User: The target is a bacterial YcfA-like protein: MGRLSNISGKQTVKIFEKFGYAVDHQTGSHIILWHESKPILSVPNHKELAPGLLRSLIRQAEITVDEFLGNK

The starting nanobody, numbered sequentially along its chain, is: QVQLVESGGGVVQTGDSLMLSCTVSGHPFRRSNLGWFRQTPRKQREFVAAIRWSDGDTIYGNSVKGRFTVSRDNAKNMVYLRMNSLKPEDTAVYFCAVLPNDISVGIDADFVPYWGQGTQVTVSS

Computed backbone of the complex, before any changes:
């Protein structure tokens, strides 16, 4: 399960919304996610996110890769 | 939601020091990467300095390295920019900012999620 390839920015945003993040606004090609207690996330609105970036976002959202992928 | 309020700007002379302050609210301060940009009338906002929340590491733009120091006070929810050995070319509006998750030197201002209102610094010759 822990494969993070072929996941878009829009898919990533939808997944993080299930974990309490909200879209705050967009700046350039990035979608800004806000949470009252977790770090602000900047998600590129690309067709596919680099797996390293996605892993970093997941870590900062304080969830596991399995939890993230389980909500695709 | 996120608000940043700068203070400490003013008119000073070449060689002077100045400290800018920024109060941050509406987001957990300890989880915020924070930094400073500056802008002159006909240019894009230029990266000045940043401080990473996770380890406190600092990053500086080449034009200010060795002269400016960024720091933070988690108890007061403040970020600071101490500016030493000021030059006329440091004249600008200085903006406090929340920075993206992955801080790097030369962060593009277009991707900054939150800005303060700005404070003017003018360095006379």
């Amino acid at each position: 399960m822990g494969r993070l390839s072929n996941i878009s920015g829009k898919q990533t945003v939808k997944i993080f919304e299930k974990f309490g993040y909200a879209v705050d606004h967009q700046t350039g090609s990035h979608i800004i996610l806000w949470h009252e207690s977790k770090p602000i996330l900047s998600v590129p609105n690309h067709k596919e996110l680099a797996p390293g970036l996605l892993r970093s976002l997941i870590r900062q959202a304080e969830i596991t890769v399995d939890e993230f992928l389980g909500n695709k | 939601q996120v608000q940043l309020v700068e203070s400490g700007g003013g008119v000073v002379q070449t060689g002077d020091s100045l400290m800018l302050s920024c109060t941050v609210s509406g987001h957990p301060f300890r989880r915020s990467n924070l930094g400073w940009f500056r802008q002159t009338p006909r240019k894009q906002r230029e990266f000045v300095a940043a401080i990473r929340w996770s380890d406190g590491d600092t990053i500086y733009g080449n034009s200010v390295k060795g002269r400016f120091t960024v720091s933070r006070d988690n108890a007061k929810n403040m970020v600071y920019l101490r500016m030493n050995s000021l030059k006329p070319e440091d004249t600008a509006v200085y903006f406090c900012a929340v920075l993206p998750n992955d801080i790097s030197v030369g962060i593009d201002a277009d991707f900054v999620p939150y800005w303060g209102q700005g404070t003017q610094v003018t360095v006379s010759s």

Expert: All structures and outcomes here are computed predictions and may not reflect real binding.

User: Which direction does affinity move with the binder substitutions V112R and P113W?

Expert: Downward, by prediction. In CDR3, P113 rests against target I32 and I40 and makes a backbone hydrogen bond to target H25, while V112 only grazes target T27. The variant cannot be placed reliably, but two larger side chains may crowd this fit.

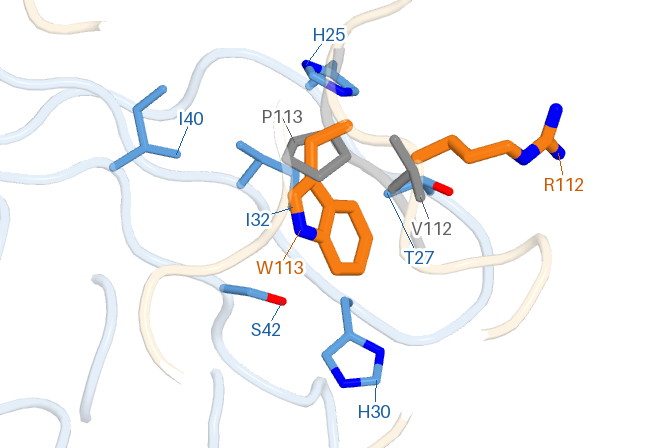
V112R and P113W near target H25, I32 and I40, with old side chains gray, new ones orange and target residues blue. Here and below, any dashes link polar atoms that lie close in one sampled model; only those that persist from model to model count as bonds in the text.

User: Is the R30S, R31L, F111I variant better, worse or the same?

Expert: About the same in predicted binding, so the starting design remains the baseline. R31 forms a salt bridge with target E62, F111 leans on target H30, and R30 has no steady partner. Leucine cannot keep that bridge, so it seems dispensable or compensated here, though the new pose is uncertain.

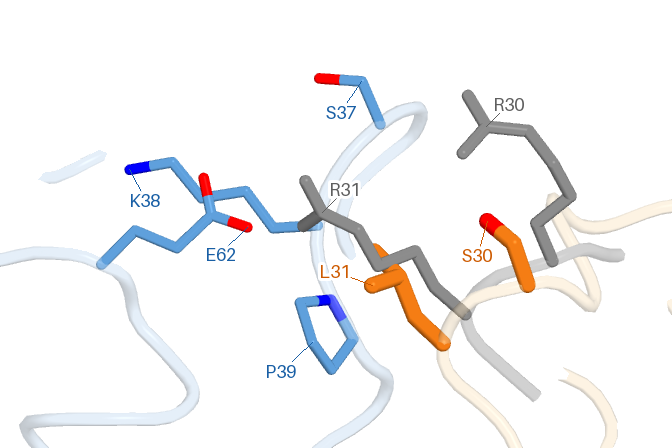
R30S and R31L near target S37, P39 and E62.

User: Rate H27R, P28Y, D110M and F111P as a modification.

Expert: Harmful, the prediction says. In CDR1, H27 sits against target P39 and I40, and P28 against target E36 and S37. Larger residues may fit poorly there, but without a dependable pose their effect cannot be separated from the CDR3 changes.

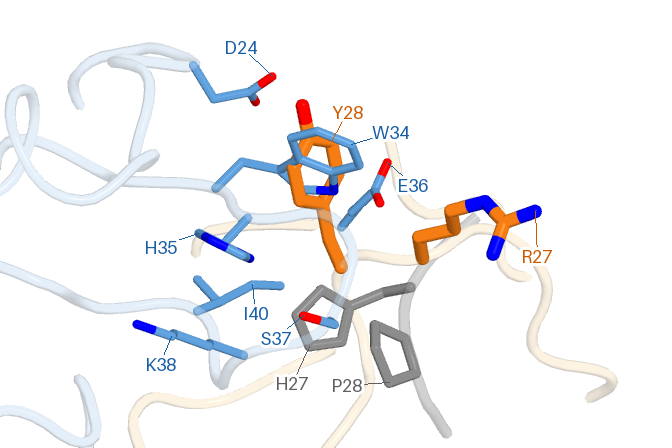
H27R and P28Y, laid onto the earlier design's pose, near target E36, S37 and I40.

User: Where does affinity go with P100Y and D102E?

Expert: It is expected to fall. In CDR3, P100 has no stable target contact and D102 just brushes target S56 and Q60. Those contacts do not explain the loss, and the new ones are unresolved.

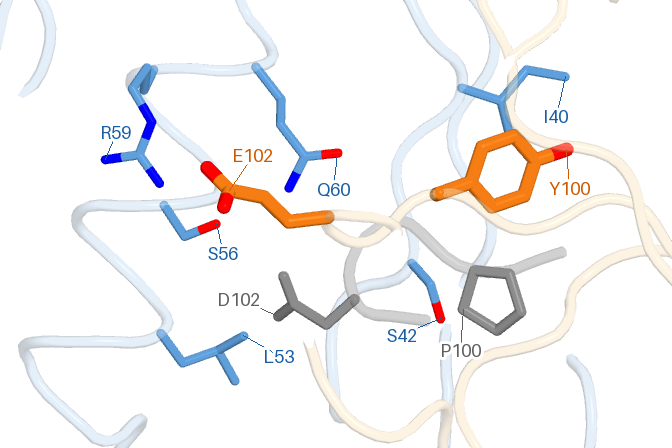
P100Y and D102E near target S42, S56 and Q60.

User: How does R52K, N101G and F111P compare with the baseline?

Expert: Better in predicted binding, and it becomes the baseline. P111 keeps the contact with target H30 and adds a backbone hydrogen bond to target S42. G101 replaces packing against target Q60 with a backbone hydrogen bond, while position 52 in CDR2 stays unengaged. Binder H27, W53 and D110 also gain contacts with target W34, P39 and S29, respectively. Rigid proline and flexible glycine may together help CDR3 present its backbone.

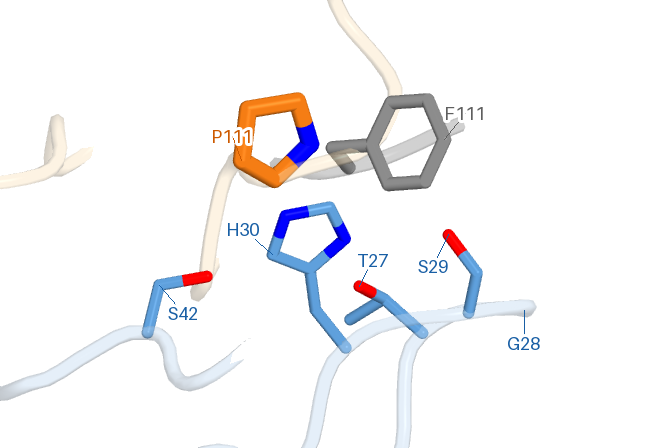
F111P near target H30 and S42.

User: How would you rate R31Q, P100E, G101N and Y114I?

Expert: Very harmful, as modelled. Y114 hydrogen-bonds to target D24 and lies against target H25, I32 and I40. Isoleucine lacks its ring, glutamine lacks R31's charge, and P100E puts an acid where proline meets target S42. Any could contribute, since no reliable pose emerges.

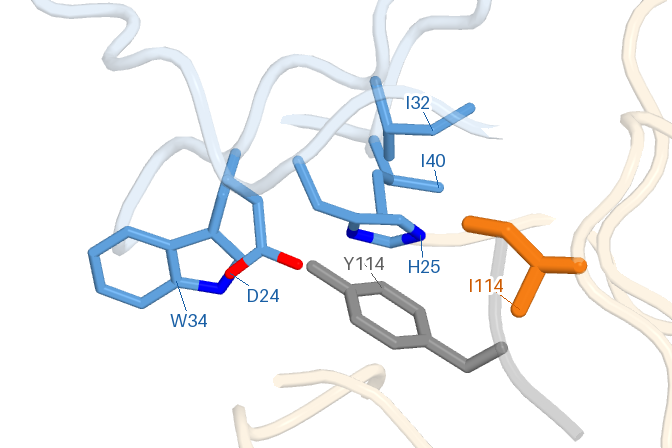
Y114I near target D24, H25, I32 and I40.

User: Which way do R31N, G101F and Y114N move affinity?

Expert: Downward, by prediction. The variant gives up the charge facing target E62 and the ring covering target I32 and I40. Phenylalanine may also hinder the backbone's approach to target Q60, although the geometry is unclear.

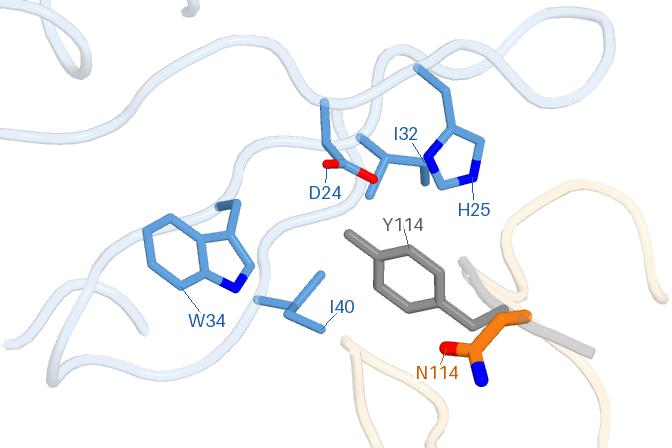
Y114N near target D24, I32 and I40.

User: Is R31N, D110E and P111T better, worse or the same?

Expert: Worse in predicted binding. D110 hydrogen-bonds to target S29 and H30, and through backbone to target T27. With no trustworthy new pose, one inference is that longer glutamate and the loss of proline disturb this turn. R31's salt bridge is also forfeited.

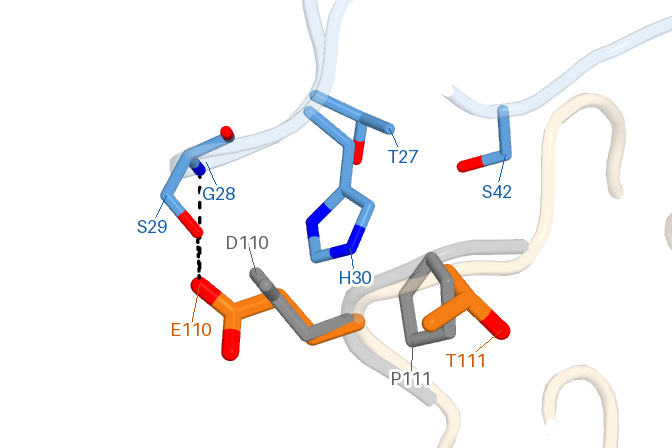
D110E and P111T near target T27, S29, H30 and S42.

User: Rate the step R31F, D102Q and D110H.

Expert: Predicted to be very harmful. Rings replace the arginine paired with target E62 and the compact aspartate bonded to target S29 and H30. They may suit these polar sites poorly, but the variant's contacts cannot be established.

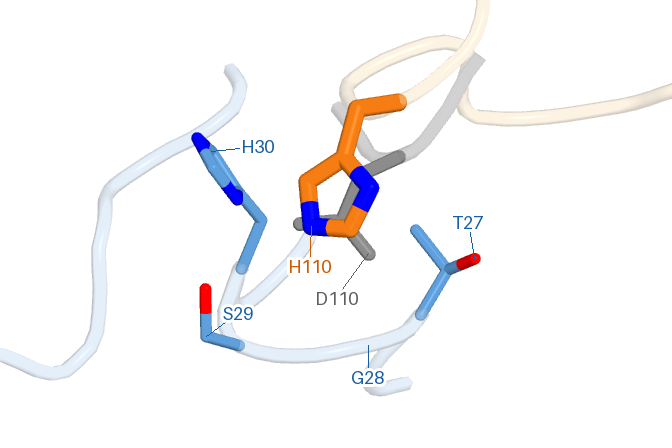
D110H near target T27, S29 and H30.

User: What happens to affinity with P28A, S32N and D102E?

Expert: It is predicted to rise, making this the baseline. Unlike serine, N32 in CDR1 reaches target I40, touching it and hydrogen-bonding to its backbone. E102 contacts and hydrogen-bonds to target S56, which aspartate only skimmed. Extra reach plausibly helps at both positions. The gain comes despite lost contacts, including P28's with target E36 and G101's bond to target Q60.

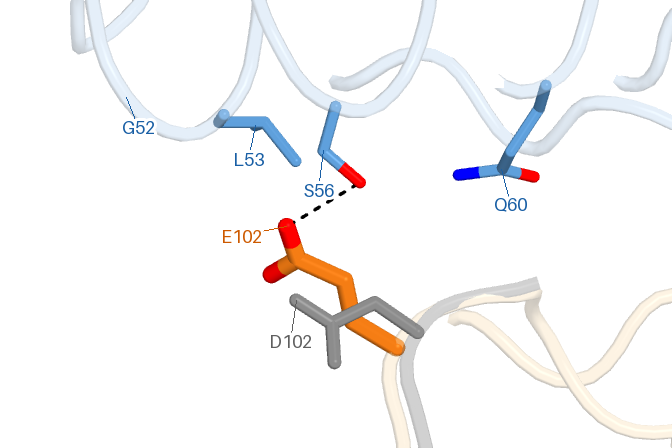
D102E near target L53, S56 and Q60.

User: How does R31S, N32R and V112L compare?

Expert: Far worse, by prediction, with no settled pose. R31 now engages target S37, P39 and E62, a span serine is unlikely to cover. Arginine may also be too long to reproduce N32's bond to the backbone of target I40.

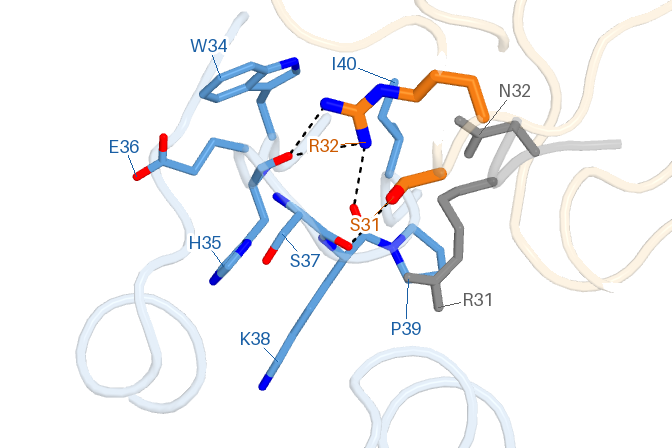
R31S and N32R near target S37, P39 and I40.

User: How do N32R and Y114N rate?

Expert: Very harmful, as computed. N32 and Y114 both touch target I40, from different loops. Changing both probably weakens the hold on this hydrophobic residue, though the resulting arrangement is uncertain.

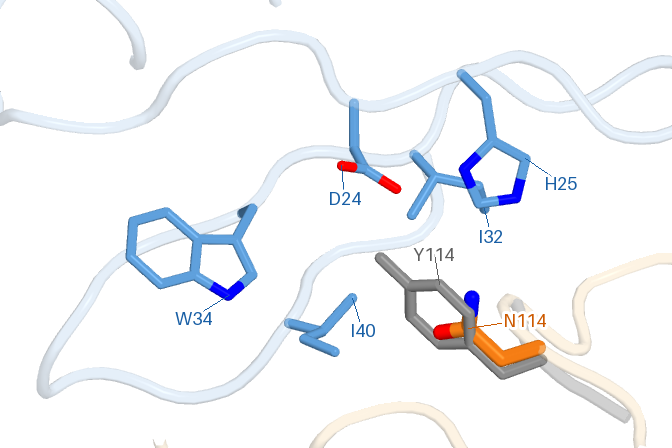
Y114N near target H25, I32 and I40.

User: Which direction does affinity take with L34M, S54E, I107L and D108S?

Expert: Sharply upward in the prediction, and all four carry forward. In CDR2, E54 forms a salt bridge with R59 on a target helix, where serine had no steady partner. The other three make no lasting target contact before or after, and binder D110 loses its bond to target H30. The charge pair is the likeliest explanation, though this step does not isolate it.

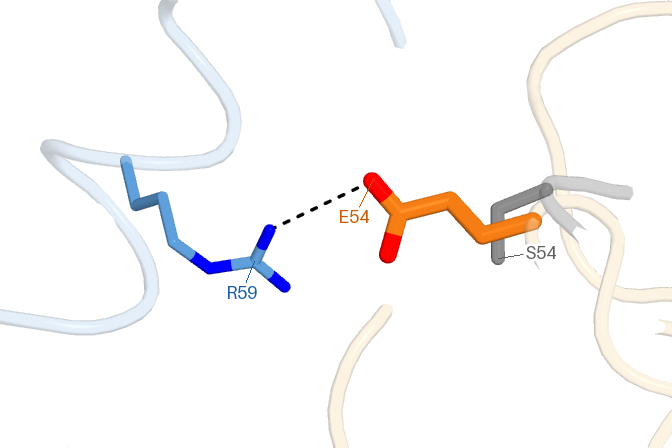
S54E near target R59.

User: Is G101S, E102Y, D110N and Y114Q better or worse than that baseline?

Expert: Far worse in expected binding. It replaces the glutamate bonded to target S56, the aspartate beside target T27 and the ring against target H25, I32 and I40. The variant has no convincing placement, so the cause remains open.

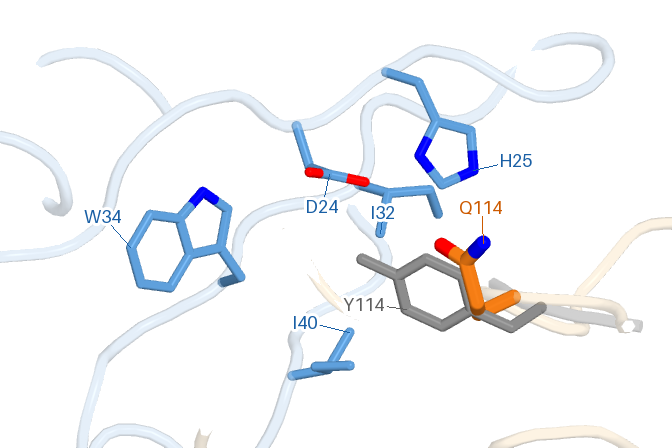
Y114Q near target D24, H25, I32 and I40.

User: Rate A28D with Y114F.

Expert: Beneficial, by prediction, and this becomes the baseline. Lacking the hydroxyl, F114 loses the bond to target D24, but keeps target H25 and I40 and trades target I32 for W34. D28 has no steady contact. Nearby, binder H27 and F29 settle against target I40, and H27 bonds to the backbone of target H35. This suggests the ring at 114 matters more than its hydroxyl, though either substitution could drive the gain.

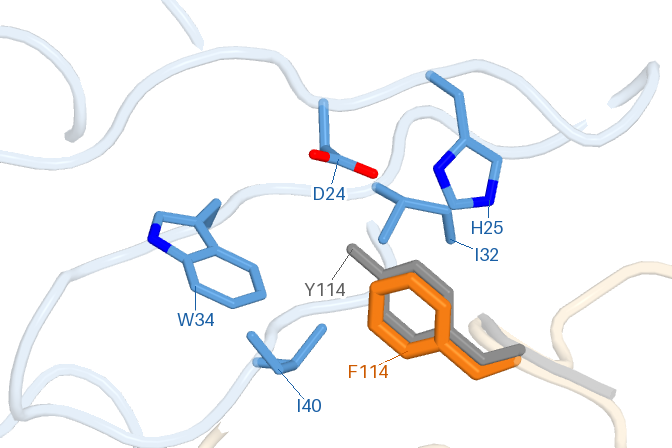
Y114F near target D24, H25, W34 and I40.

User: Where do F29I, R31S, G101P and F114L send affinity?

Expert: Steeply downward, as modelled. I29 loses target I40, and L114 only grazes target H25 and I40. S31 keeps target P39 but loses target S37 and E62, while binder V2 and H27 let go of target W34. P101 gains contact with target L57 and Q60, apparently too little to offset the missing rings and salt bridge.

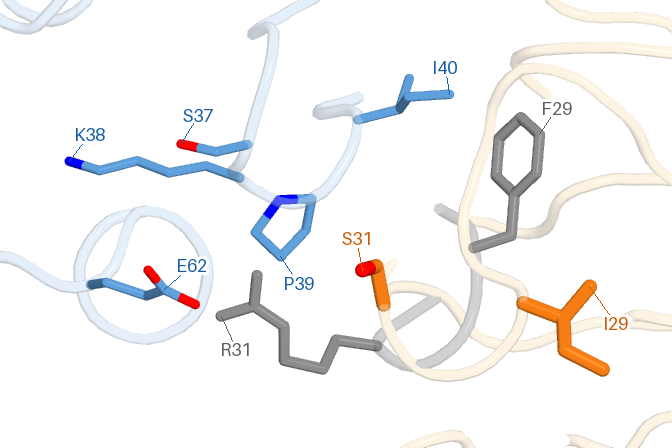
F29I and R31S near target P39, I40 and E62.

User: How does F29Y, E54Q, P111S and V112L compare with the baseline?

Expert: Far worse in predicted binding. Neutral glutamine cannot keep the salt bridge to target R59, serine may loosen the turn at target H30 and S42, and tyrosine adds a hydroxyl to the ring beside target I40. These are inferences, as the new pose is unreliable.

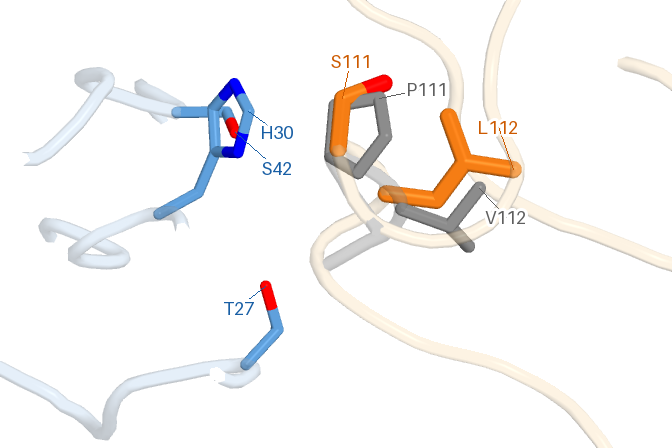
P111S and V112L near target T27, H30 and S42.

User: What is your rating of E54G, V105P, P113L and F114Y?

Expert: Very harmful, the prediction says. G54 loses the bridge to target R59, and position 105 stays unengaged. L113 keeps proline's contacts and adds target L41 and S42, while Y114 regains target D24 and I32 but leaves W34. Binder V2 and N32 also lose packing. The added contacts seemingly cannot repay these losses.

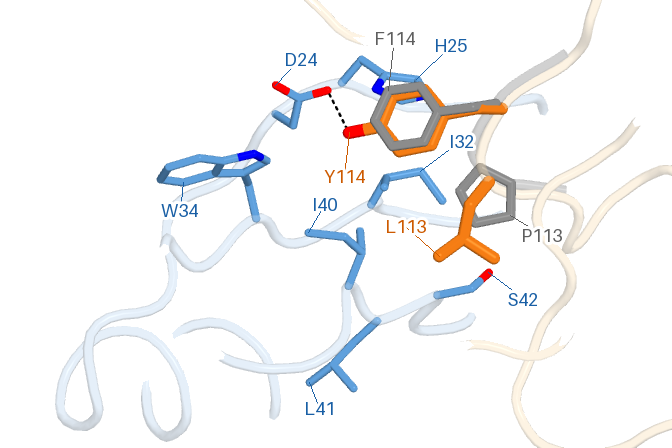
P113L and F114Y near target D24, I32, I40, L41 and S42.

User: Which way does affinity move with R31Q and D110G?

Expert: Far downward, by prediction. Glutamine cannot form R31's salt bridge with target E62, and glycine has no side chain to replace D110's bond to target S29. Either loss could matter, and the variant's position is undetermined.

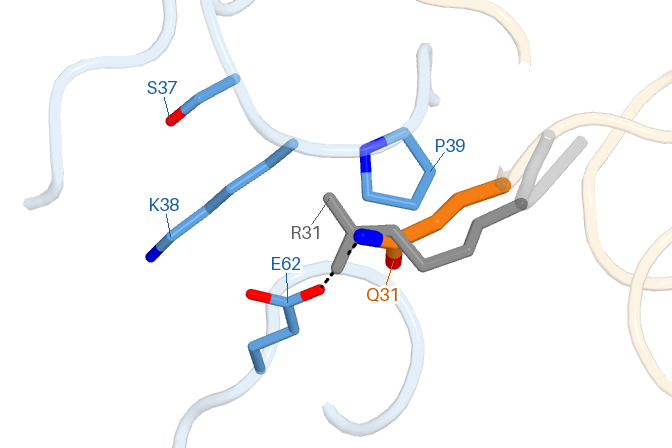
R31Q near target S37, P39 and E62.

User: Which design comes out best overall?

Expert: The baseline reached with A28D and Y114F, predicted to bind far better than the start. Relative to the start, it carries P28D, S32N, L34M, R52K, S54E, N101G, D102E, I107L, D108S, F111P and Y114F.

Its sequence is: QVQLVESGGGVVQTGDSLMLSCTVSGHDFRRNNMGWFRQTPRKQREFVAAIKWEDGDTIYGNSVKGRFTVSRDNAKNMVYLRMNSLKPEDTAVYFCAVLPGEISVGLSADPVPFWGQGTQVTVSS

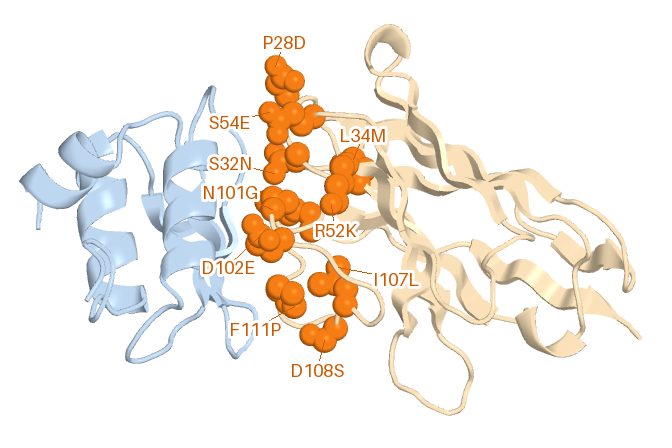
The whole final complex, with the target pale blue, the binder pale orange and side chains that differ from the start as orange spheres.

User: What does this target want from a binder?

Expert: The predictions favor covering the target's hydrophobic I32, W34 and I40 with rings: binder H27, F29, P113 and F114. Around that patch, they favor complementary charges, with binder R31 facing target E62 and binder E54 facing target R59. They also favor polar side chains of suitable reach, namely N32 for the backbone of target I40, E102 for target S56 and D110 for target S29, along with glycine at 101 and proline at 111.

They disfavor designs with a nonaromatic residue at 114, arginine at 32, no acid at 54, or a replacement for D110. Losing R31 is tolerated in one variant of the starting design, but accompanies a predicted decline everywhere else. Because the substitutions come in groups, each single-position preference remains an inference.